How can a small helical protein grip a surface where greasy side chains sit among arginines and small polar groups? This site on a DUF6950 domain-containing protein from Paracoccaceae poses that problem, since burying nonpolar atoms helps, while burying unpartnered charges is costly.

Target sequence: MTPLYVELNRWRRLTYRWGEADCVTLCADWCARCGWPDPAADLRLTYESMSECQRVTRFFSDPLAVVAPRMAAAGLALTAQPVAGDVGIVLQIAPGVTRPHAALCLGETWAVKETSGAVTAFRPQKVLAAWGVGYAHP

Starting minibinder, 69 residues: EEEEEEDNLSFEEFFKALENPEWAAKKYGVDLEKAKKLMKSESKAEMILKLMEAYEKGEFMKALKKLLQ

On binder helix 2, F11, E12 and F15 gather around target R99, and both rings also touch target M50. On binder helix 5, A45, I48, L49, M52, Y55 and E56 line the target's stretch from M50 to S61.

All structures and binding changes here come from computed predictions, not measurements. Each step mutates the baseline, the best binder design so far.

## Step 1

Q: Predict the direction in which E12R+F15W+K16D+L49W shifts affinity for the target.

A: Downward; predicted affinity drops sharply. The variant has no reliable placement. Reversing the charge of E12, which pairs with target R99, and enlarging two packing residues could each contribute. The starting design remains the baseline.

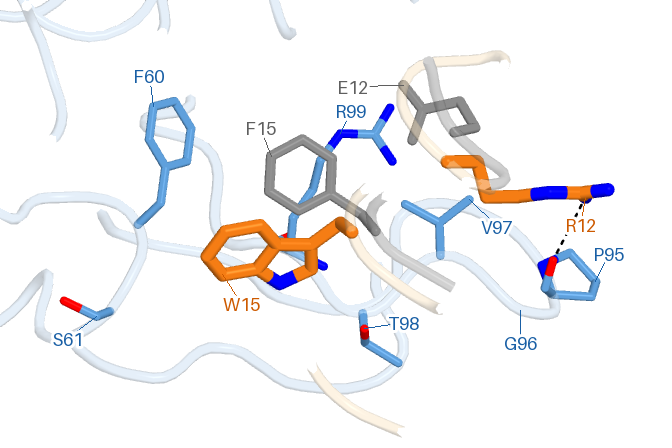
F15W and E12R near target F60, V97 and R99, with old side chains gray, new ones orange and target residues blue. The close-ups each come from a single predicted structure, whose polar contacts are dashed; the description keeps to bonds found in a majority of the models.

## Step 2

Q: If E53T+E56S were made, would binding suffer?

A: Yes, it is predicted to suffer badly. Binder E53 only grazes target S51, but E56 hydrogen-bonds to its side chain and backbone. Serine may be too short to do so, though no trustworthy complex emerges to check.

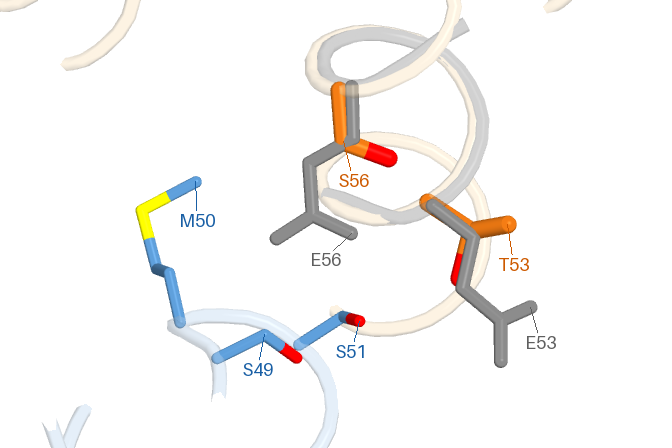
E56S and E53T overlaid on the earlier pose, beside target S49, M50 and S51.

## Step 3

Q: Can you tell how binding shifts, if at all, with F11D+F15E?

A: It shifts far downward in the prediction. Both original rings rest against target M50 and R99, and F15 also meets target F60. Losing both probably strips away too much nonpolar contact, but their separate effects are unknown.

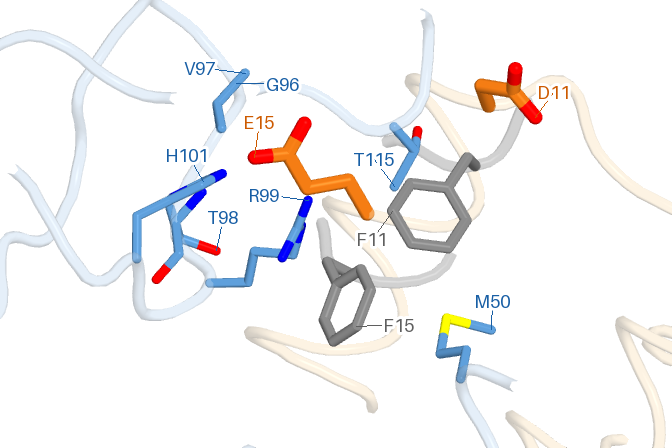
F15E and F11D overlaid on the earlier pose, near target M50, R99 and T115.

## Step 4

Q: How does F11W+E19K alter recognition of the target?

A: Predicted recognition worsens greatly. Tryptophan may crowd the space F11 fills among target M50, R99 and T115. Alternatively, lysine replacing E19, which brushes target T98, may bring unwelcome positive charge toward that loop.

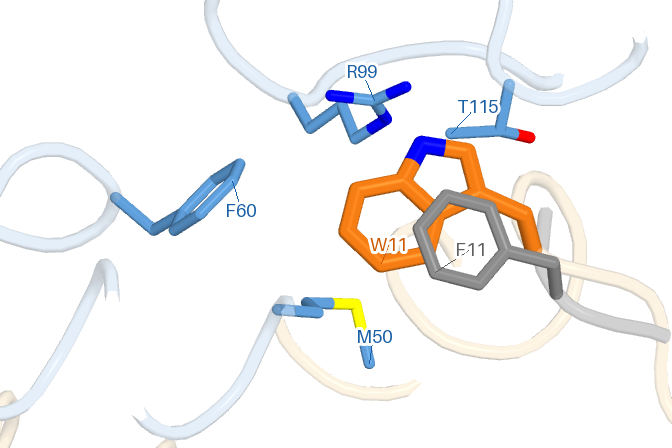
F11W overlaid on the earlier pose, among target M50, F60, R99 and T115.

## Step 5

Q: Explain what E12Q does to binding.

A: It severely impairs predicted binding. Binder E12 leans on target V97 and forms a salt bridge with target R99. Glutamine is similar in size but neutral, which suggests that the charge is what matters.

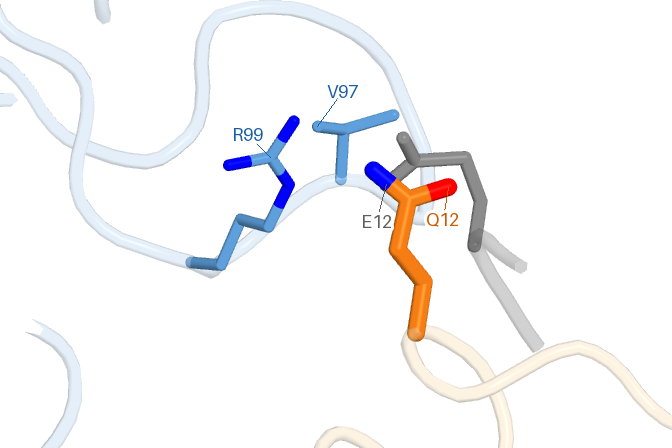
E12Q overlaid on the earlier pose, beside target V97 and R99.

## Step 6

Q: Which better describes the E56R variant: stronger than the baseline, or weaker?

A: A much weaker binder is predicted. The E56 carboxylate can accept hydrogen bonds from target S51, whereas arginine's side chain is a bulky donor and probably cannot take over.

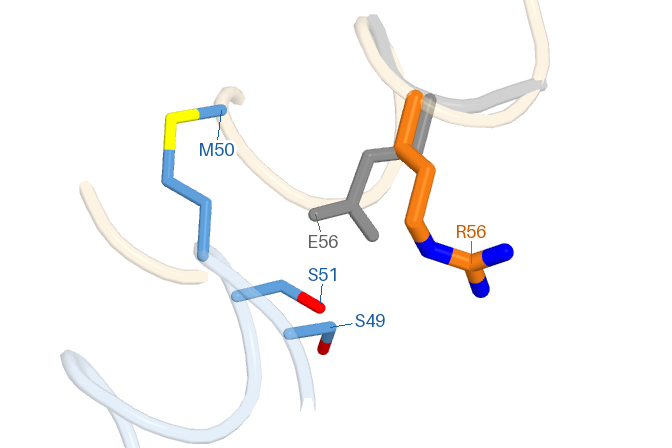
E56R overlaid on the earlier pose, beside target S49, M50 and S51.

## Step 7

Q: Predict which way E12R alone shifts affinity.

A: Downward; computed affinity falls steeply. A positive side chain replaces the acidic partner of target R99. Together with E12Q, this suggests that the target arginine needs a carboxylate nearby.

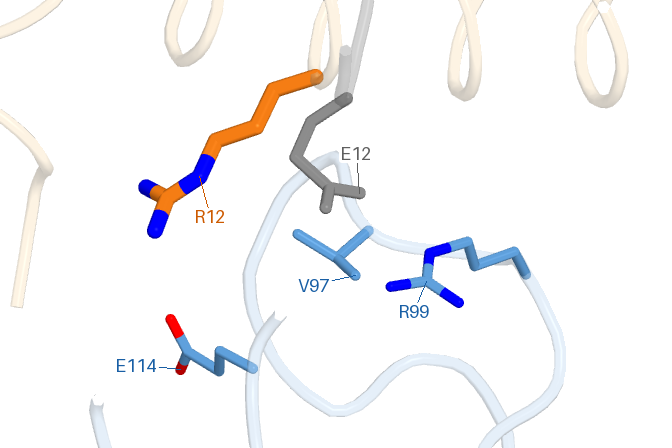
E12R overlaid on the earlier pose, near target V97, R99 and E114.

## Step 8

Q: If F15I+E19D+A45S+E56R were made, would binding suffer?

A: Yes, modelled binding suffers heavily. E56R, already damaging alone, could be explanation enough. Isoleucine also replaces the ring lying against target M50, F60 and R99, but the cost of that and the other mutations cannot be separated.

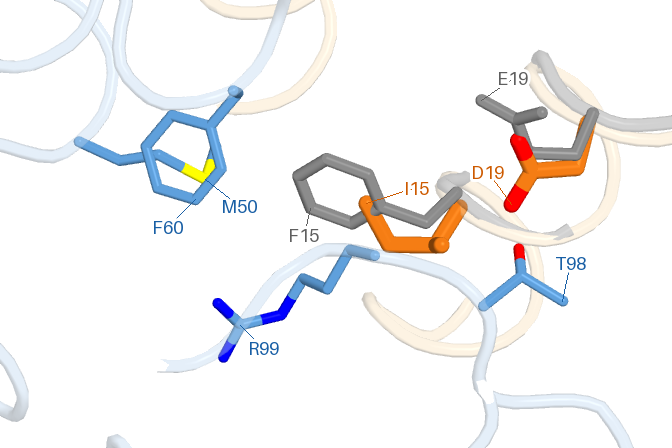
F15I and E19D overlaid on the earlier pose, near target M50, F60, T98 and R99.

## Step 9

Q: How does binding shift, if at all, with L49E+Y55M?

A: Predicted binding shifts upward. On helix 5, L49 touches target S51 and R55; glutamate keeps the R55 contact and adds a salt bridge to it. Binder M55 meets target M50, as the tyrosine does. Elsewhere, binder F11 reaches target F60 and binder N20 hydrogen-bonds to the target's G96 backbone, while binder E12 leaves target V97. The charge pair is a plausible but unisolated cause. Both mutations enter the baseline.

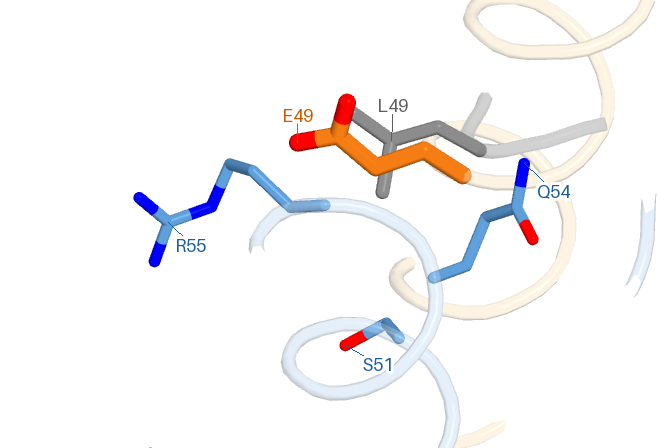
L49E beside target S51, Q54 and R55.

## Step 10

Q: How does F11E alter the way the binder recognises the target?

A: Modelled recognition improves. The ring contacts target W18, M50, F60, R99 and T115. Glutamate still touches M50, but now forms a salt bridge with R99 and a hydrogen bond with T115. Binder E12 gives up its own bridge, and binder E19 gains hydrogen bonds to target T98. Well-placed polar bonds apparently outweigh the lost packing, and F11E is carried forward.

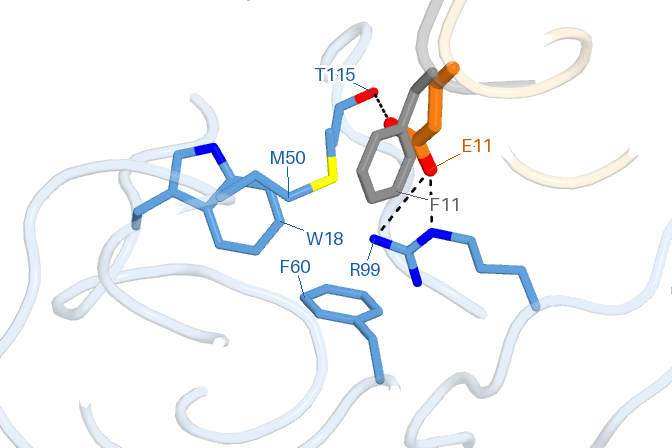
F11E among target W18, M50, F60, R99 and T115.

## Step 11

Q: Explain what E11L+E19N+I48T+E49D does to binding.

A: It greatly impairs computed binding. Leucine cannot keep the polar bonds to target R99 and T115, and aspartate may fall short of target R55. The other mutations may disturb contacts with target T98, Q54 and S61, but the variant's position is too uncertain to tell.

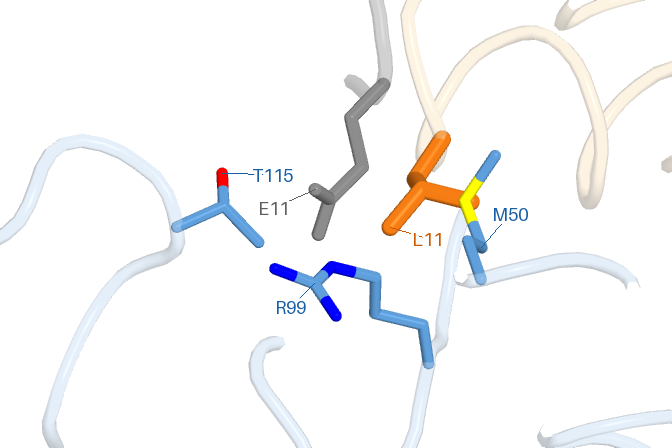
E11L beside target M50, R99 and T115.

## Step 12

Q: Is the F15L+E19M+E53L+E56D variant stronger or weaker than the baseline?

A: Far weaker, by prediction. It removes the F15 ring, sacrifices E19's hydrogen bonds to target T98, and shortens the acid that reaches target M50 and S51. Any of these could be responsible.

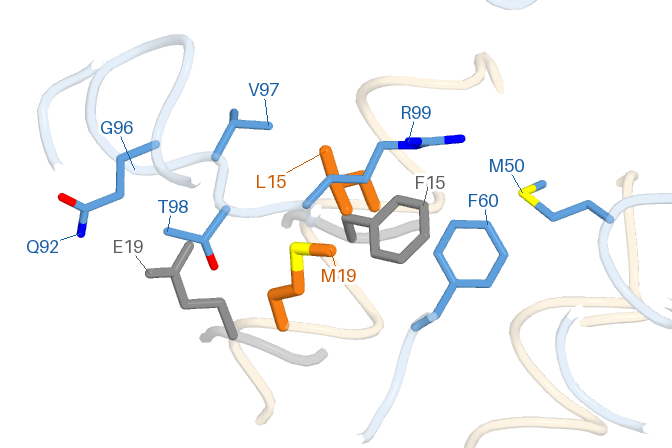
F15L and E19M overlaid on the earlier pose, near target M50, F60, T98 and R99.

## Step 13

Q: Predict the direction in which K44R shifts affinity.

A: Neither; expected affinity is about unchanged. Neither side chain at this helix 5 position makes lasting contact with the target, and the charge is conserved. The baseline keeps lysine.

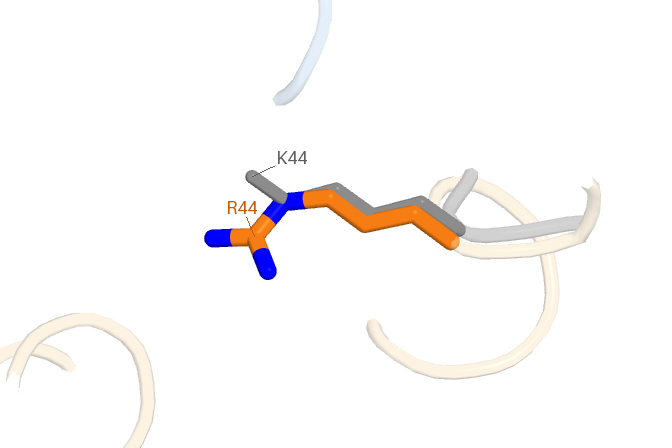
K44R, with no target residue close enough to draw.

## Step 14

Q: If L64I were made, would binding suffer?

A: Yes, predicted binding suffers. Neither residue at this helix 6 position steadily touches the target, so contacts do not explain the loss. Beta-branched isoleucine may suit the binder's helix less well.

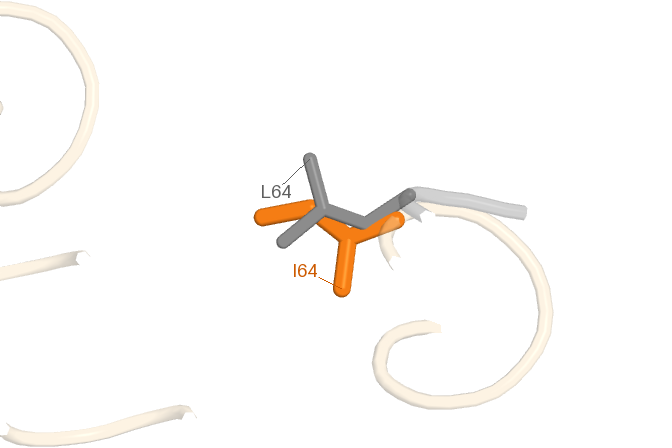
L64I, with no target residue within drawing range.

## Step 15

Q: Can you tell how binding shifts, if at all, with E6L+D7N+K44R+E46D?

A: It shifts upward in the prediction. On helix 5, E46 only skims target R58, whereas the shorter aspartate forms a salt bridge with it. That arginine also gains a bridge to binder E49 and a hydrogen bond to the binder's A45 backbone, while binder E19 loses its bond to the target's T98 backbone. The other mutated positions make no steady target contact, and K44R alone changes little, so E46D is the likeliest cause, though unproven. All four join the baseline.

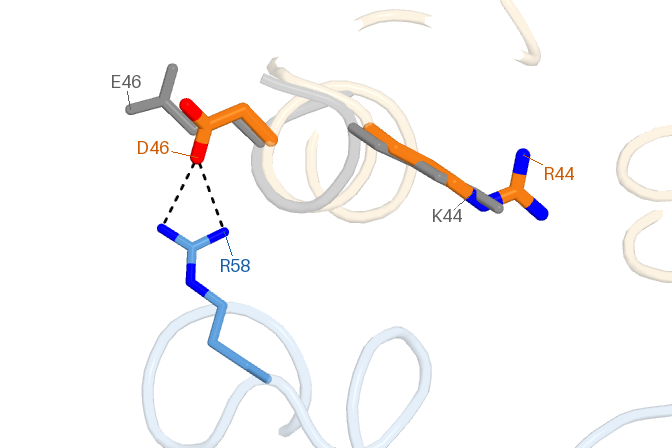
E46D and K44R, shown with target R58.

## Step 16

Q: How does M39Y alter recognition of the target?

A: Predicted recognition worsens greatly. This helix 4 position has no stable target contact before or after, yet binder E49 loses its packing against target Q54 and its bridge to target R55. The bulky ring may displace helix 5 indirectly.

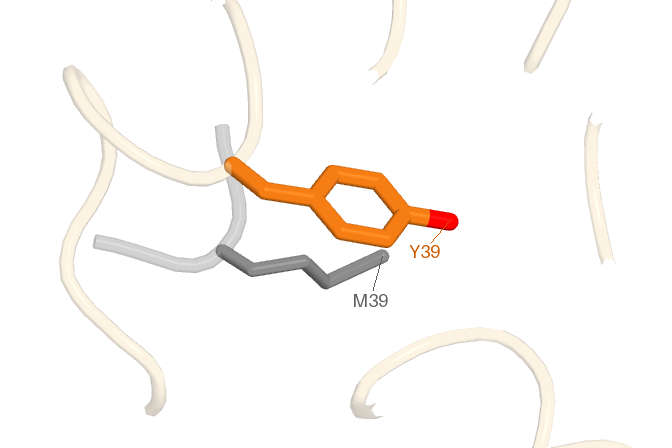
M39Y, with no target residue near enough to show.

## Step 17

Q: Explain what E11R+K16R+I48N+M52L does to binding.

A: It severely impairs modelled binding. E11R probably repels target R99, and M52L reshapes a side chain nestled among target M50, S51, Q54 and F60. Without a dependable complex or single mutants, blame cannot be divided among the four.

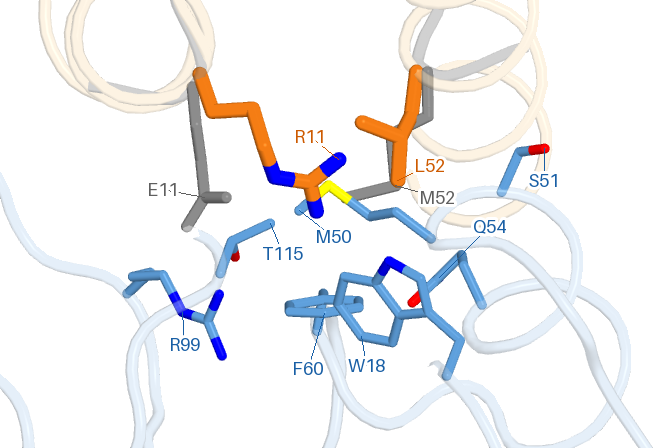
E11R and M52L overlaid on the earlier pose, near target M50, Q54, F60 and R99.

## Step 18

Q: Which better describes the A45G variant: stronger than the baseline, or weaker?

A: Neither; it is predicted to bind about equally. Glycine loses alanine's packing against target R58 but keeps the backbone hydrogen bonds to target Q54 and R58, so the methyl group seems dispensable. Alanine stays.

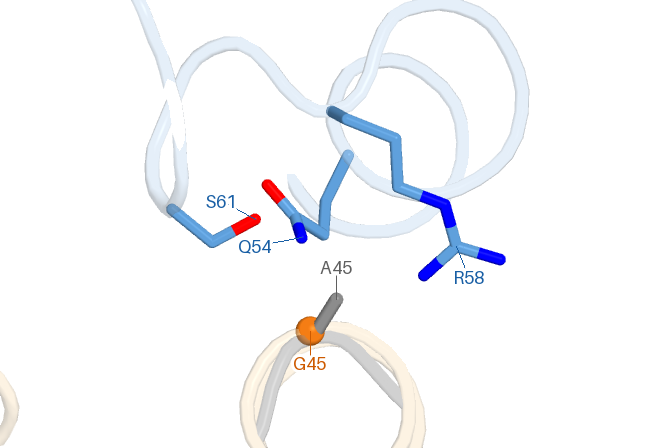
A45G beside target Q54, R58 and S61.

## Step 19

Q: Predict which way F15M+E19V+A45V+E49R shifts affinity.

A: Downward; predicted affinity drops sharply. E49R puts a positive charge where glutamate bridges target R55 and R58, and F15M removes the ring against target M50 and F60. Both are plausible causes, though the valines may contribute.

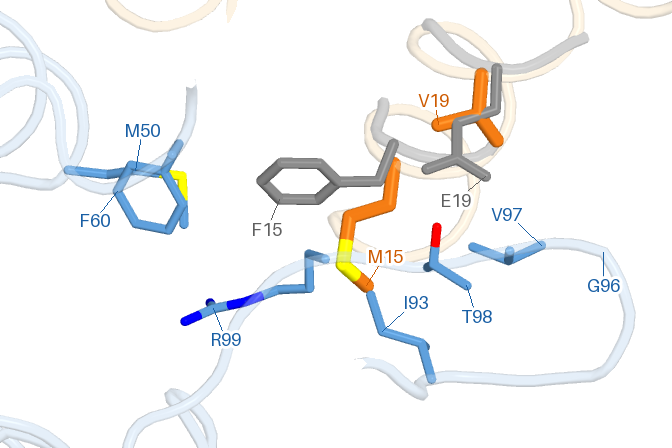
F15M and E19V overlaid on the earlier pose, near target M50, F60, T98 and R99.

## What this target wants

The best design is the baseline from step 15, carrying E6L+D7N+F11E+K44R+E46D+L49E+Y55M. It is predicted to bind far better than the start, with a confidently modelled interface.

Final sequence: EEEEELNNLSEEEFFKALENPEWAAKKYGVDLEKAKKLMKSESRADMIEKLMEAMEKGEFMKALKKLLQ

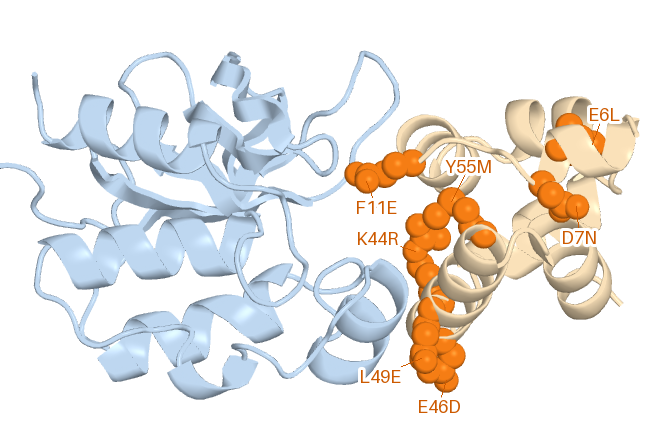
The final complex, with the target pale blue, the binder pale orange and side chains that differ from the start as orange spheres.

The predictions favor acids facing the target's arginines: binder E11 at R99, E49 at R55 and R58, and D46 at R58. They also favor keeping binder E56 to hydrogen-bond with target S51 and the adjoining backbone. Between these anchors, nonpolar binder F15 and M52 cover target M50 and F60, with binder I48 alongside, although none of the three is tested alone. Binder position 45 bonds through its backbone, and either alanine or glycine serves.

The predictions disfavor leaving target R99 without an acidic partner, turning interface acids into arginines, and combinations that replace binder F15 or shorten E56. Positions away from the interface also need care, since M39Y and L64I both lower predicted binding without steadily touching the target.